The surface covered by this nanobody is a patch of helices and loops on an HNH nuclease domain-containing protein from the PVC group. All structures here are models, and the binding outcomes are predicted from them rather than measured.

Target sequence: MYKHVLLDFQERKCFYCHDVLRGGIDVDHFIAWSRYPTDLGHNFVLAHPRCNNAKSDYLAAEQHLHKWAERNRLRSAELAERLRDANLPHENAASIRITEWAYEQVEKAHGQVWISDAEFQHLGVRWRELLVA

Starting nanobody: QVKLEESGGGSVQAGGSLRLSCAASGHVSSNTVMGWFRQVPGKEREGVARILRAIDITWYADSVRDRFTISQDNAKNTVYLQMNSLKLEDTAIYYCTLVLFNFGVKFSRTEVWGQGTQVTVSS

Here is the predicted structure of the unmutated complex.
Amino acid sequence: MYKHVLLDFQERKCFYCHDVLRGGIDVDHFIAWSRYPTDLGHNFVLAHPRCNNAKSDYLAAEQHLHKWAERNRLRSAELAERLRDANLPHENAASIRITEWAYEQVEKAHGQVWISDAEFQHLGVRWRELLVA
Amino acid sequence: QVKLEESGGGSVQAGGSLRLSCAASGHVSSNTVMGWFRQVPGKEREGVARILRAIDITWYADSVRDRFTISQDNAKNTVYLQMNSLKLEDTAIYYCTLVLFNFGVKFSRTEVWGQGTQVTVSS
Repeated sequence: MYKHVLLDFQERKCFYCHDVLRGGIDVDHFIAWSRYPTDLGHNFVLAHPRCNNAKSDYLAAEQHLHKWAERNRLRSAELAERLRDANLPHENAASIRITEWAYEQVEKAHGQVWISDAEFQHLGVRWRELLVA
Repeated sequence: QVKLEESGGGSVQAGGSLRLSCAASGHVSSNTVMGWFRQVPGKEREGVARILRAIDITWYADSVRDRFTISQDNAKNTVYLQMNSLKLEDTAIYYCTLVLFNFGVKFSRTEVWGQGTQVTVSS
């Protein structure tokens, strides 16, 4: 159910690496379940199992955050309609607040965010602008 | 060591109400998740309600949505579960939970569970 809704939004490409999704496709929590255990539709992306596994429960780096925020802002009504039609729980405002909270905690802890594979970087100082832009 | 003190359980007729309380002892920041799971004997535990205390974001299982309300008193490190319009299927042992987070280099979490309190709904 999530796959059909999200495939169109991602042009059938992995959210993280942007390569074509073939074979195994994971419905991934953008903010990992272990950080906030809820299934809000705006928190889901499609990814290769290998990308999902590599990301684990880390926060995604700013380039990924930017893509997530743009999808949820620019296509908010369309995404909400598709999720509603599929009877999937969703709330964009709550998803944004949870994401902001999660990134704030990593920022305060001077933590790292996940880029790809085994690559990480420290969270930059302007990540909040990505959630509003 | 954080401990959870649960109270408010008991027996009630269907359609009635109960209020559960759970207080966390020790120094506990608001950057935690508190809530309840419940377990019917012979079945797996299921989440009932939770609150991310720092930003006051709540979640409810579909089976209790609109009947149960979770709330908090941050000064007392206490959460409350107001259970209204109780049904026979709400009979279970209710466990308070607390999630502590470590946001350092490697993210981690620790779950603390209460001893559970019996809620019994009769016709």

Residues are numbered sequentially along each chain, without an antibody numbering scheme. Each variant is built on and compared with the reference, the best design so far.

What does valine in place of the binder's Thr58 do?

Prediction: The mutation is computed to be neutral, and the reference stays. This CDR2 threonine only grazes target Tyr36, and valine makes no lasting contact, so little seems to be at stake.

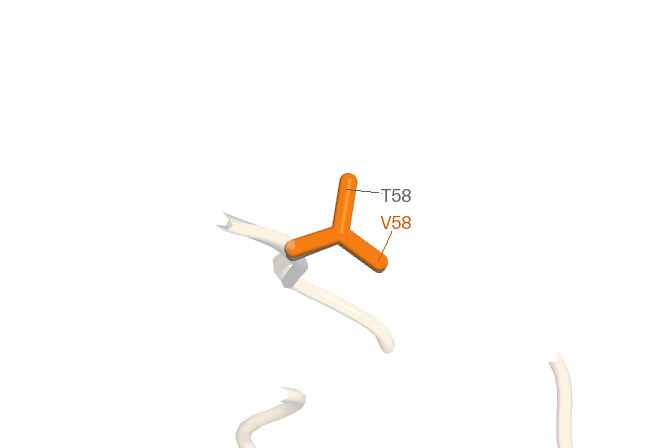
Valine in place of Thr58, with no target residue near enough to draw; close-ups show old side chains gray, new ones orange and target residues blue. Here and below, any dashes link polar atoms that lie close in one sampled model; a bond that most other predictions lack is treated as absent in the text.

How does tryptophan fare in place of the binder's Phe101?

Prediction: It is computed to be unfavorable. In CDR3, the phenylalanine rests against target Arg35 and Trp101. The variant has no reliable pose, perhaps because a double ring is too bulky there.

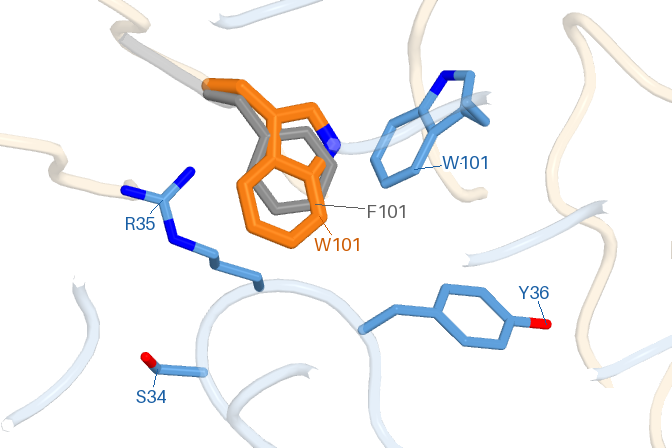
Tryptophan in place of Phe101, with target Ser34, Arg35, Tyr36 and Trp101.

What about glycine in place of the binder's Phe103?

Prediction: This is computed to be strongly unfavorable. The CDR3 ring lies against Trp101 and Gln105 on a target helix. Glycine removes that surface and may loosen the loop, and the complex cannot be modeled with confidence.

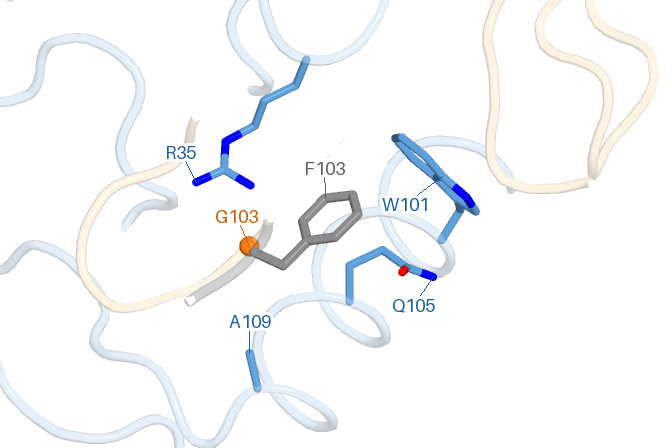
Glycine in place of Phe103, with target Arg35, Trp101, Gln105 and Ala109.

And threonine in place of the binder's Asn31?

Prediction: Threonine is computed to be highly unfavorable. The CDR1 asparagine hydrogen-bonds to target Trp101 and Gln105. A shorter, branched side chain may not reach these partners, though the variant's pose is too uncertain to tell.

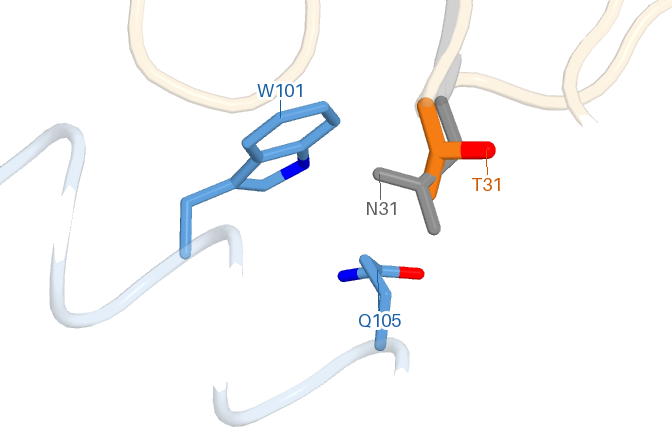
Threonine in place of Asn31, with target Trp101 and Gln105.

What happens when the binder has glycine in place of Leu52 and tyrosine in place of Phe101?

Prediction: The pair is computed to be favorable, and both mutations enter the reference. Leu52 in CDR2 leans on target Tyr36 and Trp101, whereas glycine makes a backbone hydrogen bond to Tyr36. Tyrosine keeps the phenylalanine's packing and adds a hydrogen bond to the backbone of target Arg35.

Elsewhere, binder Val33, Ile55 and Trp59 gain contact with target Pro37, Tyr36 and Trp33, respectively, while binder Arg50 loses its hydrogen bond to the Pro37 backbone. This variant cannot apportion credit between the two mutations.

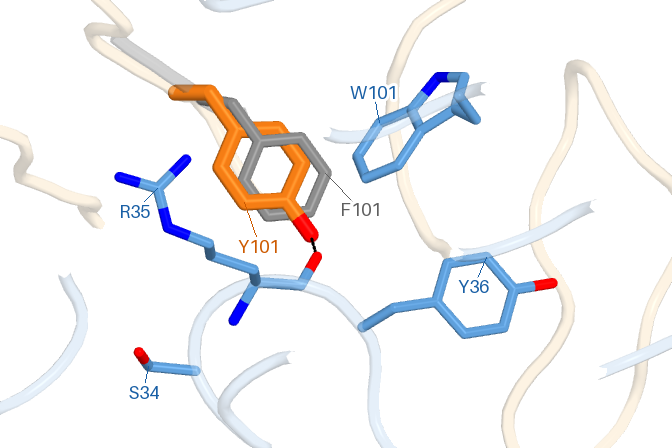
Tyrosine in place of Phe101, with target Ser34, Arg35, Tyr36 and Trp101.

How does the binder fare with histidine in place of Phe103 and asparagine in place of Val105?

Prediction: Together they are computed to be strongly unfavorable. In the reference, Phe103 presses on target Trp101 and Gln105, and Val105 brushes target Tyr58 and Gln112. No dependable pose emerges. Added polarity at the CDR3 tip may be the trouble, but either mutation could be responsible.

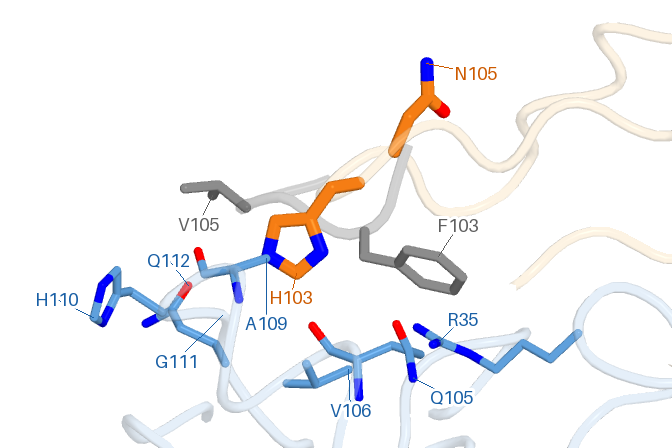
Histidine in place of Phe103 and asparagine in place of Val105, laid onto the reference pose, with target Arg35, Gln105, Val106 and Ala109 through Gln112.

What of asparagine in place of the binder's Thr58, with leucine in place of its Phe103?

Prediction: This combination is computed to be very unfavorable. Position 58 makes no stable contact before or after. Leucine still meets target Gln105 but loses Trp101, which hints that a flat ring matters, although the asparagine's share is unknown.

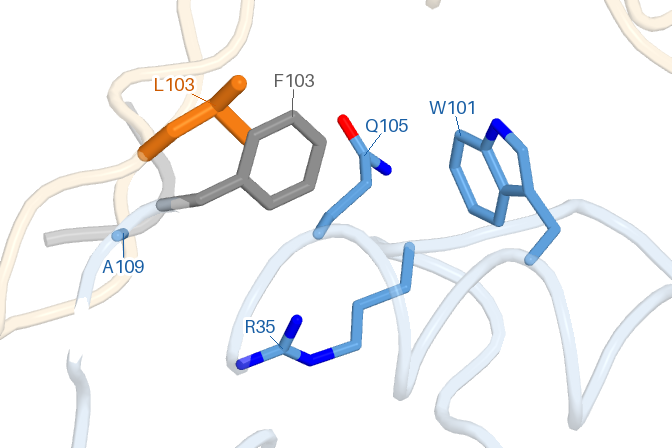
Leucine in place of Phe103, with target Arg35, Trp101, Gln105 and Ala109.

What does serine do in place of the binder's Phe107?

Prediction: Its effect is computed to be strongly unfavorable. This CDR3 ring covers target Ser34, Arg35 and Asp57. Serine is probably too small to replace that broad contact, and the model finds no trustworthy pose.

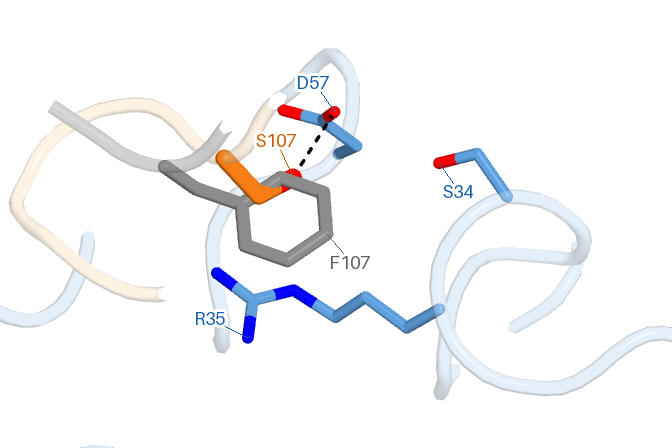
Serine in place of Phe107, with target Ser34, Arg35 and Asp57.

How about aspartate in place of the binder's Ala54?

Prediction: Aspartate is computed to be favorable and joins the reference. The CDR2 alanine scarcely reaches target Trp101, while aspartate sits against it and forms a hydrogen bond. Binder Asn31 gives up its own bond to that tryptophan, so the carboxylate may be the better partner for the indole NH.

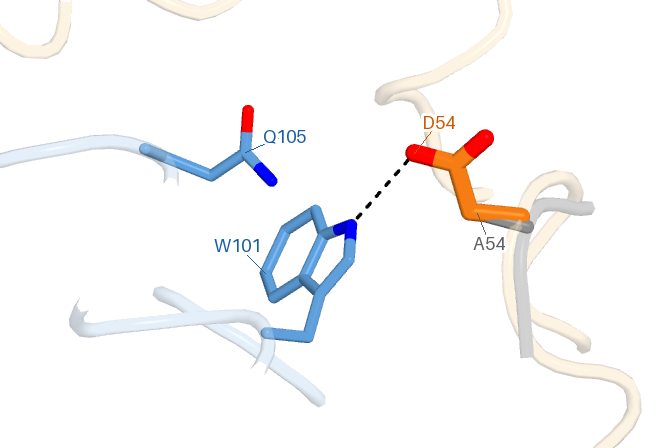
Aspartate in place of Ala54, with target Trp101 and Gln105.

What follows from leucine in place of the binder's Gly52?

Prediction: Restoring leucine is computed to be strongly unfavorable. Packing against target Tyr36 and Trp101 replaces the backbone bond to Tyr36. Binder Asn31 and Arg50 recover their earlier hydrogen bonds, but binder Asp54 loses its hold on Trp101 and Val33 leaves target Pro37. Glycine therefore matters in this reference, probably by letting CDR2 settle closer.

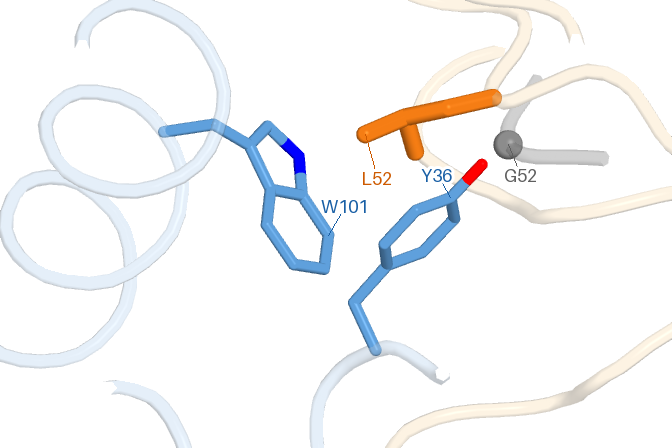
Leucine in place of Gly52, with target Tyr36 and Trp101.

And proline in place of the binder's Asp54?

Prediction: The variant is computed to be unfavorable. Proline still touches target Trp101 but cannot hydrogen-bond through its side chain, and binder Asn31 resumes that role. Binder Ile57 also loses contact with target Arg97. Packing alone seems insufficient at position 54.

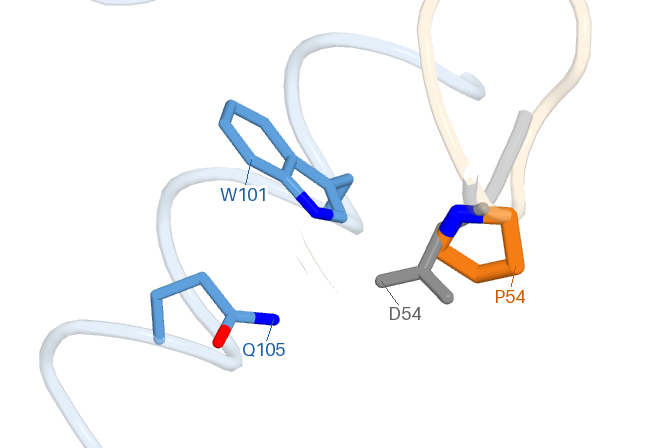
Proline in place of Asp54, with target Trp101 and Gln105.

What does tyrosine in place of the binder's Ile57 bring?

Prediction: The outcome is computed to be highly unfavorable. This CDR2 isoleucine nestles among target Tyr36, Ala94, Arg97 and Ile98, and its backbone hydrogen-bonds to Tyr36. A long, rigid ring probably overfills the space, though the variant cannot be placed reliably.

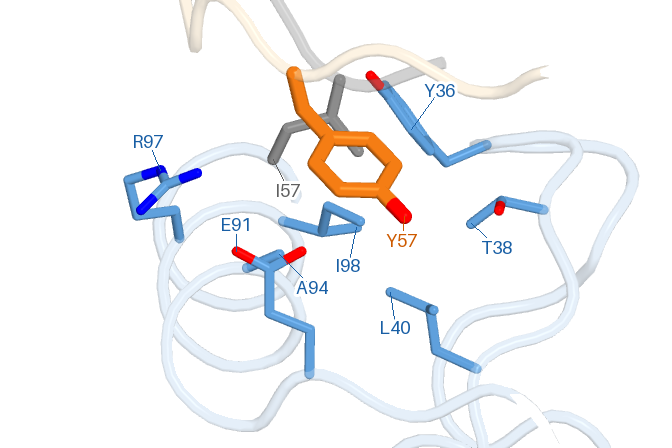
Tyrosine in place of Ile57, with target Tyr36, Thr38, Leu40, Glu91, Ala94, Arg97 and Ile98.

How does histidine fare in place of the binder's Arg109?

Prediction: The swap is computed to be about neutral, so arginine stays. Both residues reach from CDR3 to touch target Ser34, but only arginine hydrogen-bonds to its backbone. That bond appears dispensable.

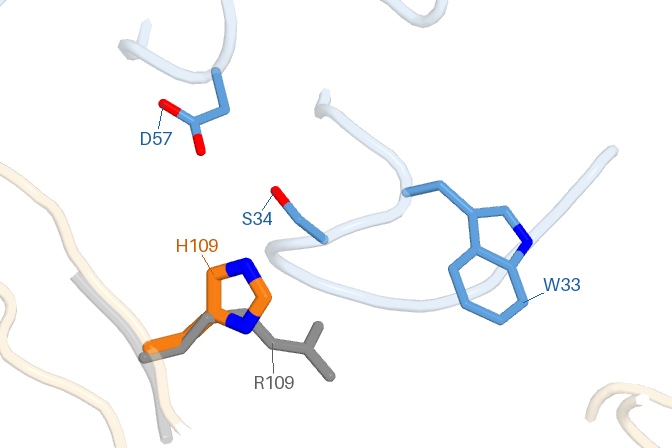
Histidine in place of Arg109, with target Trp33, Ser34 and Asp57.

What about proline in place of the binder's Arg50?

Prediction: It is computed to be very unfavorable. The CDR2 arginine lies against target Pro37, and the variant yields no convincing pose. Proline is short and lacks a backbone NH, so it may both lose the contact and distort the binder.

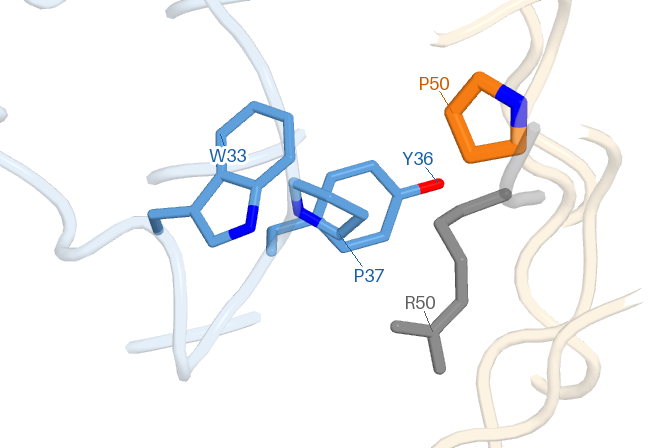
Proline in place of Arg50, with target Trp33, Tyr36 and Pro37.

And phenylalanine in place of the binder's Arg50?

Prediction: Phenylalanine is computed to be favorable and becomes part of the reference. It keeps the contact with target Pro37 and adds target Trp33. With arginine's hydrogen bond already gone, an aromatic ring plausibly suits these two nonpolar rings better than a charged group does.

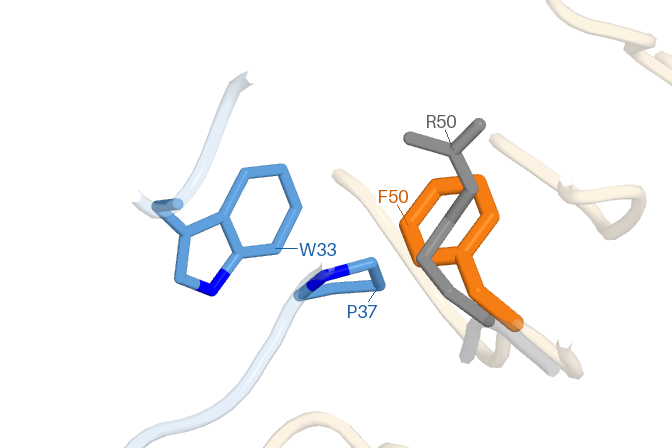
Phenylalanine in place of Arg50, with target Trp33 and Pro37.

The best design overall carries Phe50, Gly52, Asp54 and Tyr101. Its modeled interface is confident, and it is computed to be far more favorable than the starting nanobody.

Final nanobody: QVKLEESGGGSVQAGGSLRLSCAASGHVSSNTVMGWFRQVPGKEREGVAFIGRDIDITWYADSVRDRFTISQDNAKNTVYLQMNSLKLEDTAIYYCTLVLYNFGVKFSRTEVWGQGTQVTVSS

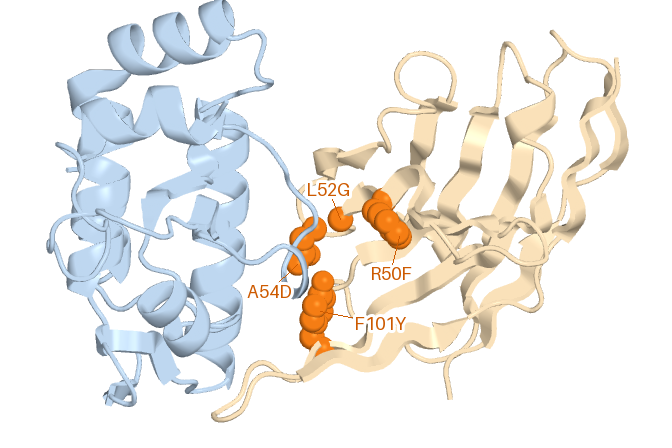
The whole final complex, with the target pale blue, the binder pale orange and side chains that differ from the start as orange spheres.

What does this target want from a binder?

The predictions favor aromatic cover and a close approach to the target's Trp33 to Pro37 stretch and its Trp101 helix. In CDR2, that means phenylalanine at 50 against target Trp33 and Pro37, glycine at 52 beside Tyr36, aspartate at 54 bonding to Trp101, and a branched aliphatic residue at 57 near Ile98. In CDR1, asparagine at 31 supplies a hydrogen bond to target Gln105.

In CDR3, they favor single aromatic rings at 101, 103 and 107, spanning target Ser34, Arg35, Trp101 and Gln105, although tyrosine at 101 is never tested alone against phenylalanine. Binder positions 58 and 109 tolerate valine and histidine, respectively. The predictions argue against proline at 50 or 54, leucine at 52, threonine at 31, tyrosine at 57, tryptophan at 101, and small side chains at 103 or 107.